The starting design was an antibody Fv, made of heavy-chain (HC) and light-chain (LC) variable domains, modelled against a YceI family protein from Leptospira.

Target: MKYFALLFLISGITFTSAIRSESKRWTVNSGKVYFKSESSLETITGEGMTVSGWVDGKSKQIYIEVNLKDLKTPNRLQTSHLHDNYLETGLYPLAIFSGSVSEIKEQGEVKATGSLELHGKKKENVSLTGNLKKDSGSLELLSYFTIKLEDYNIQVPQLLIMKINPEIQVKVKLSLISE

Starting design: VH: QVQLVQSGAEVKKPGSSVKVSCKASGGSIRNLVISWVRQAPGQGLEWMGWIFLKQGATNYAQKFQGRVIITADESSNTAYMELNSLKSEDTAVYYCAKAFQPPGSTSPKSIQLYFEIWGQGTMVTVSS VL: DIVLTQTPLSLPVSLGDQASISCRSSQSLLDSMGDEVLHWYLQKPGQSPKLLIYKASYRHSGVPDRFSGSGSGTDFTLKISRVEAEDLGVYFCSQDLQDPRATFGAGTKLELK

Here is the predicted structure of the unmutated complex.
């Protein structure tokens, strides 16, 4: 009865890989934020790189901070308007997401629920998703979501209402390292 | 988790129409972007179009414009693909599939056409 | 129209082999958000396609880590580090760069020698 053998297989053969990531605190090593307003008349894109924060695998808490002062678009005038007229980064230099996360596996989907503060306005009950990919001792997080400008009291001038989509597409890409 | 279940196989004559259903469970069809993709026997995949019921938006591949009608019914949680003026070259397996929509998105502009979940497929045979 | 060309069209392997499948695009697939909008699917015999890799290199939830994707611009590769029997079938690449529309490569059949 050699087969059964299987019996032994029993046990514990499978499993396990992700458990280590659950117990760690992960710190943002670097990050990139992209945004896009895509209307029928115009597409406006921009990016920024000043991202910090952490995800705690034990407490399942997350805190991500984006310093908005380095946000730019390909057009210098648009960049100036972004800072001075829309985001008002002199008054509100940070975007902050804080909340709780699902189990952190080194591969696959992760979910977060929390608040997003932008332009001096905090929106509660924001649910986000992302994908984690292991990369040589670090984790890469990729997340897509949208924001509505009106939720954050960001006004669009009437003259630009047809050129600016008030629903902004956002991509966040983070490199996370364990402590 | 969302699941997609399609109607059964159909045999049709040239010149007729077919309407394939795709019933969603585990989520409201209103909030899903449902795409239709077909595969002729022994051939590759061909995207036909999508519907996003929440925004009342559809988009059709140019090849099928004028022959395909994609609809959805919130009360039955079902999407439909109707293909008119059938020809023998329309013999294929027809799939519905869910595209990715970023959280918080209500705009068709943010749709990403990679298909996380597929229906089981519906064989449509067009023969005289 | 963006054309995706897959090579090889047929890839005979033995179980445990490493396999590599290429997808080449007629134009760059880098979008305005910095994504390479190239995706990979596996279709096993008699089944619907299943998403493996999206955005060139991200594994979909539940996909084993023996699958990896790489590439940028016009040249993309799917690798399987150790082929298992459940990996046999046809692999398709796809893209969705412009106006939410998708096109697919012709497929690469991964089969036993």
């Amino acid at each position: 009865m050699k087969y059964f053998a299987l019996l032994f297989l029993i046990s514990g053969i499978t499993f396990t890989s992700a458990i280590r990531s659950e117990s760690k605190r992960w710190t943002v090593n670097s990050g990139k934020v992209y945004f896009k307003s895509e209307s029928s008349l115009e597409t406006i894109t921009g990016e920024g790189m000043t991202v910090s924060g952490w995800v705690d695998g034990k407490s399942k808490q997350i805190y991500i901070e984006v310093n908005l002062k380095d946000l730019k678009t390909p057009n210098r005038l648009q960049t100036s308007h972004l800072h001075d007229n829309y985001l008002e980064t002199g008054l509100y230099p940070l975007a902050i997401f804080s909340g709780s996360v699902s189990e952190i596996k080194e591969q696959g989907e992760v979910k977060a629920t929390g608040s997003l503060e932008l332009h001096g306005k905090k929106k509660e009950n924001v649910s986000l998703t992302g994908n984690l990919k292991k990369d040589s001792g670090s984790l890469e997080l990729l997340s897509y979501f949208t924001i509505k400008l009106e939720d954050y009291n960001i006004q669009v001038p009437q003259l630009l209402i047809m050129k600016i989509n008030p629903e902004i597409q956002v991509k966040v890409k983070l490199s996370l390292i364990s402590e | 988790q969302v699941q997609l279940v399609q109607s059964g196989a159909e045999v049709k004559k040239p010149g007729s129409s077919v309407k394939v259903s795709c019933k969603a469970s585990g989520g409201s069809i209103r909030n899903l972007v449902i795409s239709w993709v077909r595969q002729a026997p022994g051939q590759g995949l061909e995207w036909m179009g999508w519907i996003f019921l929440k925004q009342g938006a559809t988009n059709y591949a140019q090849k099928f414009q004028g022959r395909v009608i994609i609809t959805a019914d919130e009360s039955s949680n079902t999407a439909y693909m109707e293909l008119n003026s059938l020809k023998s070259e329309d013999t294929a397996v027809y799939y519905c599939a869910k595209a990715f929509q970023p959280p918080g998105s209500t705009s068709p502009k943010s749709i990403q056409l990679y298909f996380e979940i597929w229906g089981q497929g519906t064989m449509v045979t067009v023969s005289s | 129209d963006i054309v995706l060309t897959q090579t090889p069209l047929s890839l005979p392997v033995s179980l445990g082999d490493q396999a590599s499948i290429s997808c080449r695009s007629s134009q760059s697939l880098l979008d305005s958000m910095g994504d390479e909008v190239l995706h990979w699917y596996l279709q096993k015999p008699g089944q619907s396609p299943k998403l493996l890799i999206y955005k060139a290199s991200y594994r979909h939830s539940g996909v084993p880590d023996r699958f990896s994707g790489s590439g940028s611009g016009t040249d993309f590769t799917l690798k399987i580090s150790r082929v298992e029997a459940e990996d046999l079938g046809v692999y398709f690449c796809s893209q969705d760069l412009q106006d939410p529309r998708a096109t697919f490569g012709a497929g690469t059949k991964l089969e036993l020698k």

Residues are numbered sequentially along each chain. All structures were computed, and so was every verdict on whether a change strengthened, weakened or maintained binding; nothing was measured.

The Fv lay mostly across the target's strands. In CDR-H3, HC F100 and P102 rested against target Y144, while the backbone of HC P103, G104 and S105 hydrogen-bonded to target T146. In CDR-L1, LC M33 lay among target Y34, F35, K36, V170 and K171, and LC D35 formed a salt bridge with that last lysine. CDR-L2 and the adjoining framework reached target Q107, N131, K133 and their surroundings. This design was the first running best.

The first mutant, S to A at HC position 110, ranked about level with the start. Alanine leaned on target Q169 as serine had, suggesting that the hydroxyl contributed little. Elsewhere, LC Y58 gained a hydrogen bond to target K173, while LC G34 and S57 lost theirs to target K171 and K133. Serine was retained.

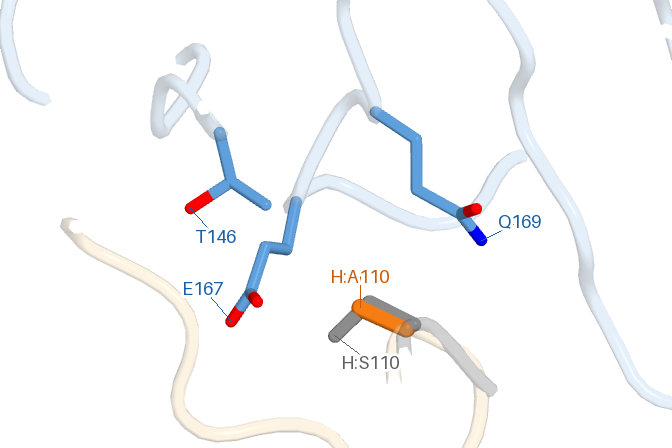
S to A at HC position 110 beside target T146, E167 and Q169, with the old side chain gray, the new one orange and target residues blue. In every panel, a dashed line is a polar contact in that particular model; the text goes by what most predictions agree on, which may be fewer bonds.

Changing Q to I at HC position 112 ranked worse. The glutamine had only grazed target Y144, and isoleucine found no lasting partner. The backbone bond from LC G34 to target K171 also disappeared, but the preceding mutant had lost it without penalty, so the contacts left this result largely unexplained.

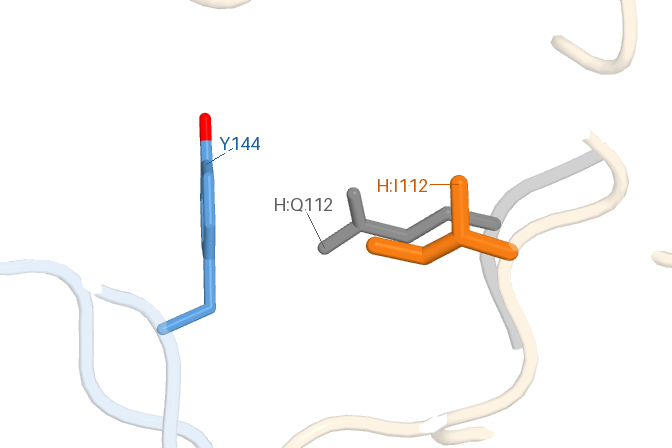
Q to I at HC position 112, near target Y144.

A mutant combining T to S at HC position 106, S to W at HC position 107 and S to T at LC position 32 came out far behind in the prediction. HC S106 preserved the hydrogen bonds to target E167, and the tryptophan reached target E38 and S39. However, LC T32 lacked serine's hydrogen bond to target K36, and HC F100 and P102 lost touch with target Y144 and F145, respectively. The bulky indole may have displaced the loop, although no change was isolated.

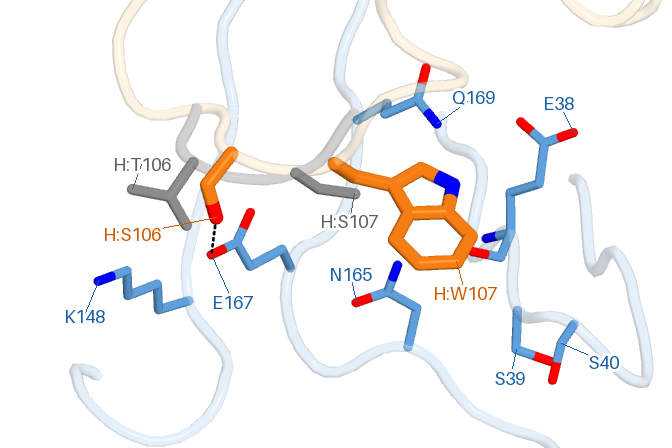
S to W at HC position 107 and T to S at HC position 106, with target residues including E38, S39 and E167.

Together, P to S at HC position 102, S to N at HC position 107 and R to N at LC position 59 ranked worse. HC S102 still met target F145 but no longer Y144, and the backbone bonds from HC P103, G104 and S105 to target T146 vanished. HC N107 gained a backbone bond to target E167, whereas the shorter LC N59 gave up hydrogen bonds to target Q107 and N131. Either region could have accounted for the decline.

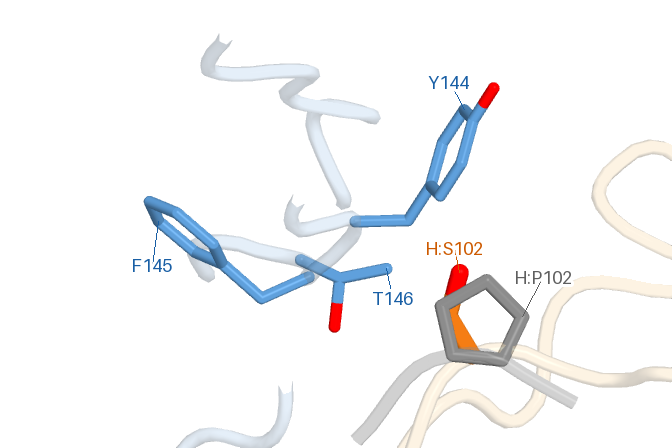
P to S at HC position 102, beside target Y144, F145 and T146.

With K to F at LC position 55, the design fell behind in the prediction. Lysine had both touched target Y144 and hydrogen-bonded to it. Phenylalanine lay against target L142 and Y144 but could offer no such bond, and the contact of HC F100 with that tyrosine was lost too. Added hydrophobic surface apparently did not replace the polar interaction.

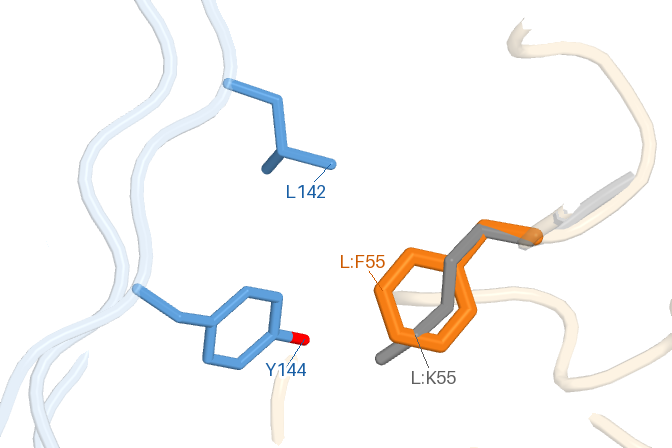
K to F at LC position 55, with target L142 and Y144.

The change of S to K at HC position 110 ranked far worse. Serine had sat against target Q169, but with lysine the complex could not be placed reliably, leaving no contacts to interpret. Since alanine had been tolerated, the site plausibly lacked room for a long, charged side chain.

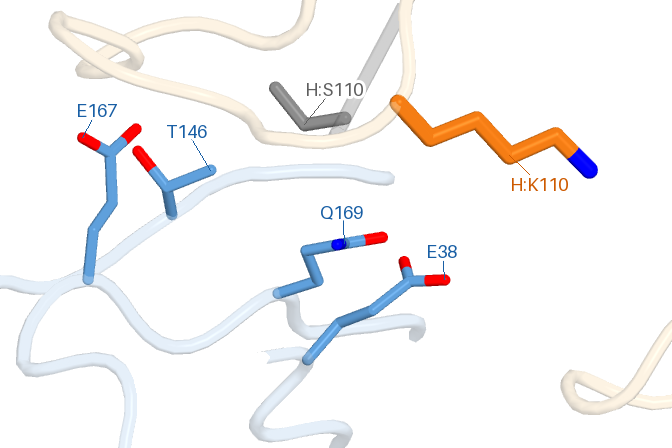
S to K at HC position 110, with target E38, T146, E167 and Q169.

Next, P to L at HC position 102 came out behind in the prediction. Leucine met target T146 and Q169 in place of Y144 and F145. HC P103 exchanged its backbone-to-backbone bond with target T146 for a different bond to that residue, HC S105 lost its own, and HC F100 left target Y144. Proline restricts backbone rotation and may have held the loop in register with the strand.

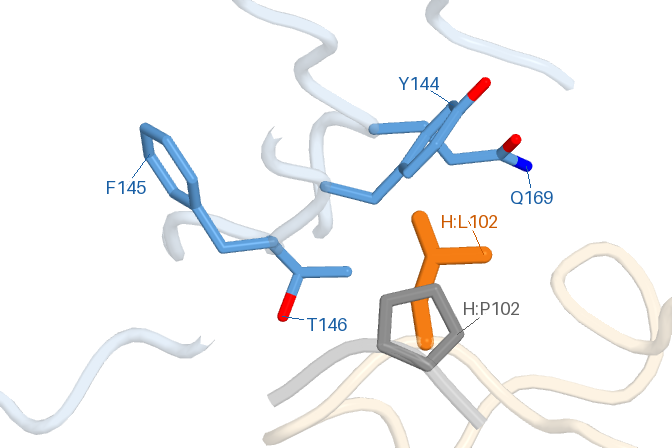
P to L at HC position 102, among target Y144, F145, T146 and Q169.

The mutant with G to E at LC position 34 came out ahead in the prediction. Glycine had supplied only a backbone bond to target K171. Glutamate instead formed a salt bridge with target K32 and lay against target Y34, hydrogen-bonding to it. These gains seemingly outweighed the like charge of nearby target E47, and the mutant became the running best.

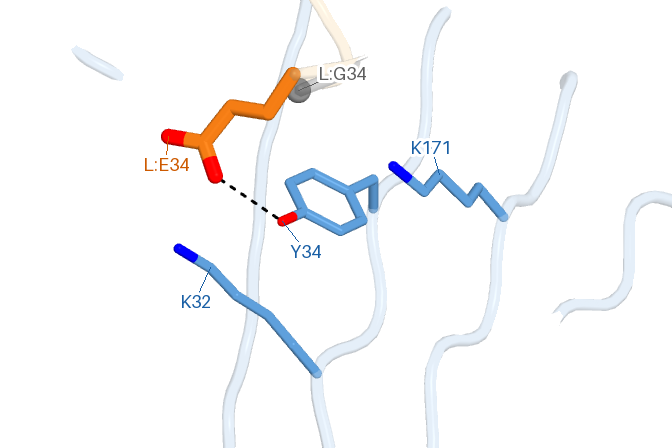
G to E at LC position 34, with target K32, Y34 and K171.

Combining K to N at HC position 109, M to Q at LC position 33 and R to Q at LC position 59 left the ranking essentially unchanged. HC N109 lost the contact with target E38. LC Q33 traded much of methionine's packing for hydrogen bonds to target Y34, K171 and K173, and LC Q59 touched target Q107 without hydrogen-bonding to it. The whole pose shifted, with CDR-H3 losing a backbone bond to target T146 and gaining others to target Q169 and E38. Gains and losses may have cancelled, and none of the changes was kept.

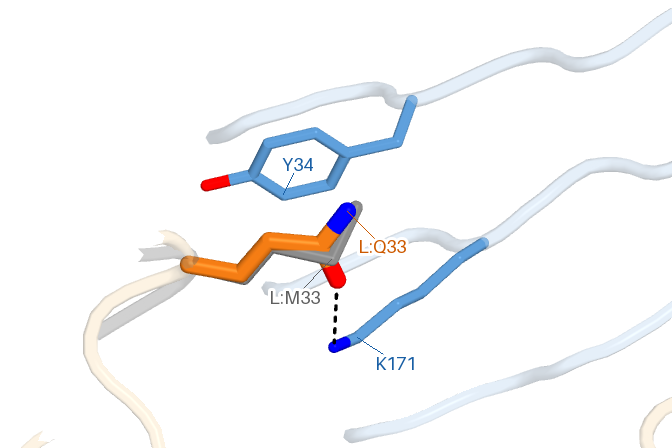
M to Q at LC position 33 near target Y34 and K171, with the old binder laid onto the new pose.

Changing Y to W at LC position 58 ranked better. In the running best, tyrosine had rested on target K133 and L142. The larger indole also covered target N131, L132, E140 and L141, and LC V63 gained a backbone bond to target Q107. A broad, flat ring probably suited this surface, where even polar residues offer hydrocarbon stems to lie against. Tryptophan joined LC E34 in the running best.

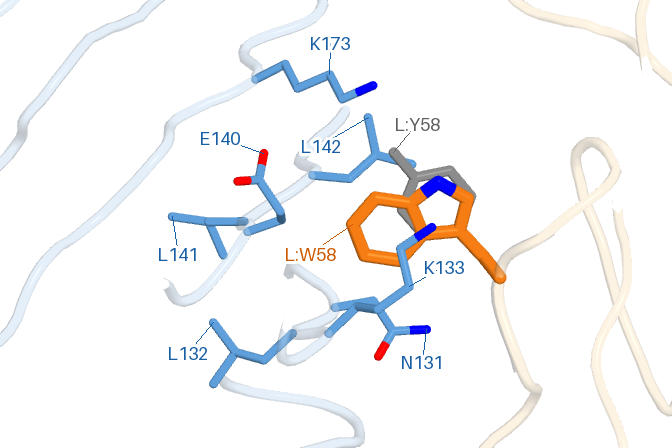
Y to W at LC position 58, with target residues including N131, K133, E140 and L142.

M to F at LC position 33 made no appreciable difference to the ranking. Phenylalanine kept methionine's neighbours and its backbone bond to target K171, and also reached target Y144. The site seemed to accept either hydrophobic side chain, and methionine stayed in the running best.

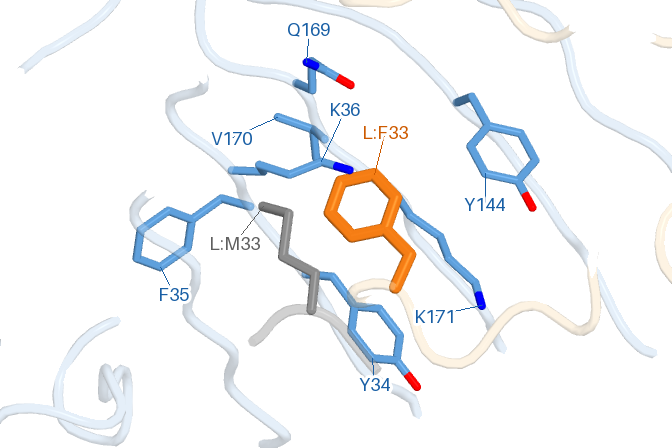
M to F at LC position 33, among target residues including Y34, K36, Y144 and K171.

For P to Q at HC position 102, the predicted result was far worse. Glutamine touched target Y144 and Q169 and hydrogen-bonded to the backbone of target F145 and V170. Yet HC P103 left target L128, and HC G104 and S107 lost backbone bonds to target T146 and E167, respectively. As with serine and leucine, removing proline accompanied altered bonding further along the loop, consistent with a role in setting its shape.

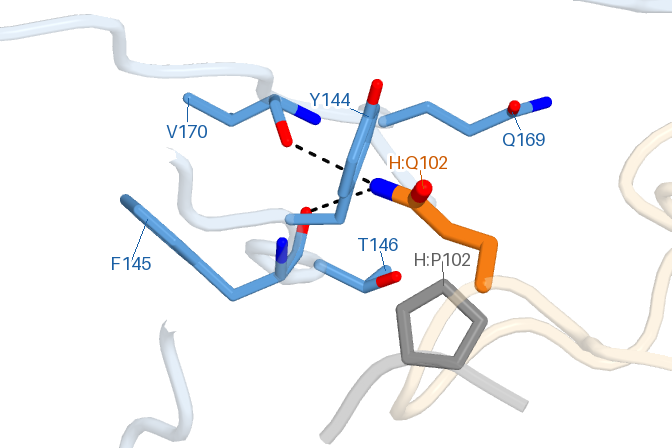
P to Q at HC position 102, with target Y144, F145, T146, Q169 and V170.

The mutant carrying Q to E at HC position 55 held even with the running best. Neither side chain at this CDR-H2 position made persistent contact with the target, so the added charge presumably had no partner. It was not carried forward.

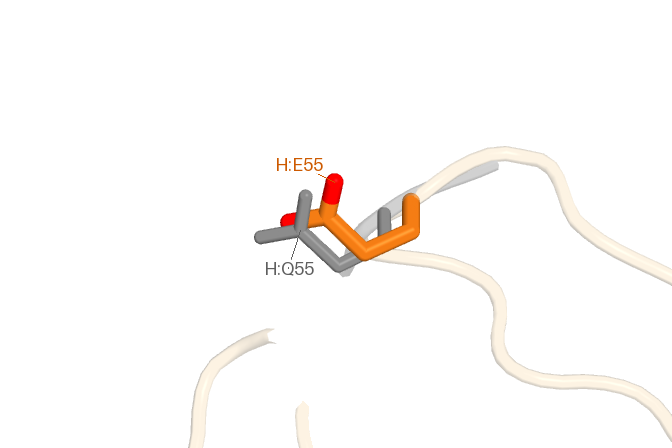
Q to E at HC position 55, with no target residue close enough to be drawn.

G to R at HC position 104, K to Y at LC position 55 and S to R at LC position 57 together ranked far worse. HC R104 kept the backbone bond to target T146 but brought a positive charge close to target K123. LC Y55 touched target Y144 without the hydrogen bond, echoing phenylalanine there, and LC R57 lost serine's bond to target K133. LC D35 and W58 also lost some packing. Repulsion and missing hydrogen bonds were both plausible causes, but their shares could not be separated.

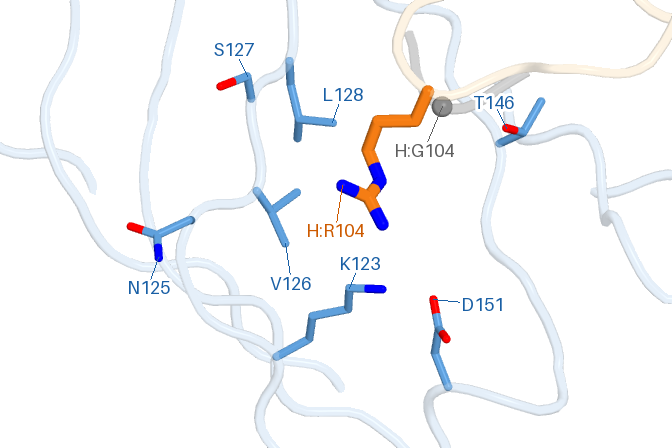
G to R at HC position 104, with target residues including K123, L128 and T146.

After S to T at HC position 107, the ranking stayed about the same. Serine's backbone bond to target E167 gave way to packing against the same residue, apparently an even exchange between similar small side chains. The running best kept serine.

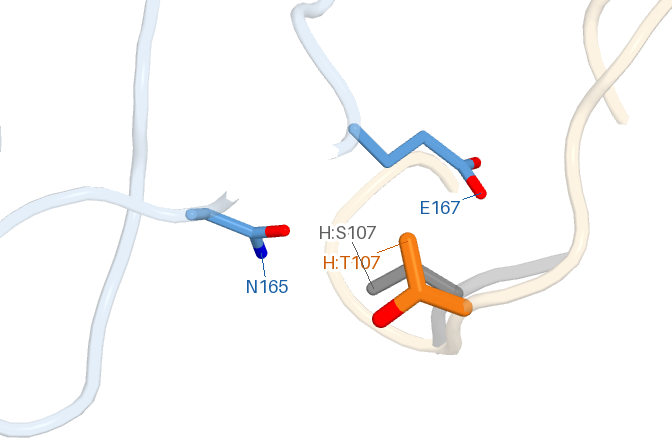
S to T at HC position 107, near target N165 and E167.

A mutant with M to F at LC position 33, Y to F at LC position 54 and H to E at LC position 60 came out ahead in the prediction. LC F33 again extended to target Y144. The framework residue LC F54 stayed against target N131 without tyrosine's hydrogen bond, and LC E60 made a backbone bond to target Q107, which histidine had only brushed. Because LC F33 alone had been neutral, the gain probably required one or both of the other changes. All were carried into the running best.

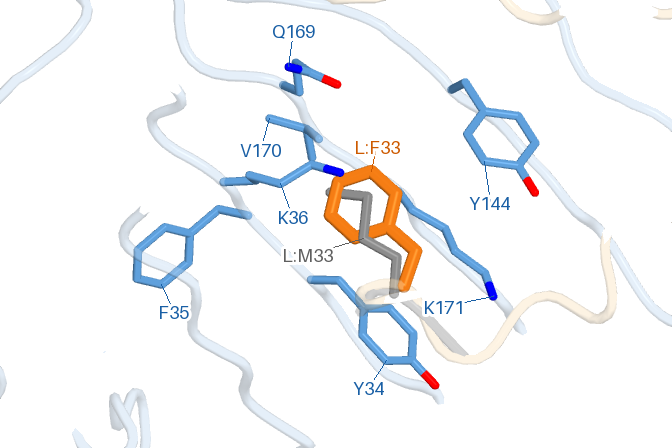
M to F at LC position 33, with target Y34, F35, K36, Y144, Q169, V170 and K171.

That mutant was the best overall. It carried LC F33, E34, F54, W58 and E60 with an unaltered HC, had a confidently predicted interface, and ranked far better than the start.

Final design: VH: QVQLVQSGAEVKKPGSSVKVSCKASGGSIRNLVISWVRQAPGQGLEWMGWIFLKQGATNYAQKFQGRVIITADESSNTAYMELNSLKSEDTAVYYCAKAFQPPGSTSPKSIQLYFEIWGQGTMVTVSS VL: DIVLTQTPLSLPVSLGDQASISCRSSQSLLDSFEDEVLHWYLQKPGQSPKLLIFKASWRESGVPDRFSGSGSGTDFTLKISRVEAEDLGVYFCSQDLQDPRATFGAGTKLELK

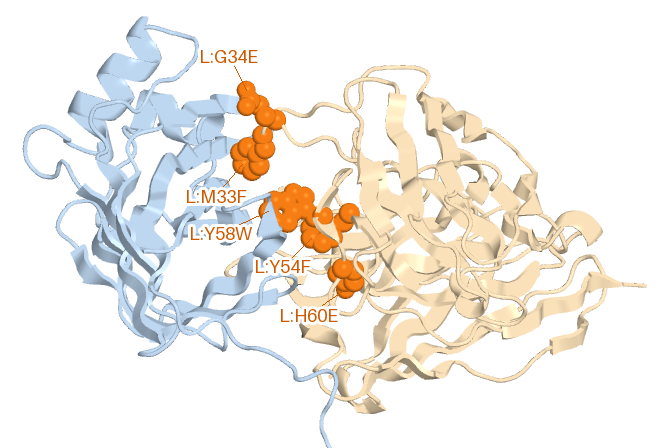
The final complex, with the target pale blue, the binder pale orange and the side chains that differ from the start as orange spheres.

Against this target, the predictions favored a CDR-H3 whose backbone followed target T146 and E167, with proline at HC position 102 against target Y144 and F145. They favored small side chains at HC position 110 and accepted serine or threonine at HC position 107. On the LC, the clearest predicted gains came from an acid at position 34, facing target K32 and Y34, and a broad aromatic at position 58, covering target N131 to K133 and E140 to L142. LC position 33 accommodated methionine or phenylalanine, while LC D35 and K55 supplied polar partners for target Y144. LC F54 and E60 were supported only in combination.

The predictions disfavored replacing HC P102, lysine at HC position 110, isoleucine at HC position 112 and an aromatic in place of LC K55. Tryptophan at HC position 107 and arginines near target K123 and K133 were also suspect, though seen only alongside other changes. Overall, the predictions favored extending the LC's reach while leaving the shape of CDR-H3 intact.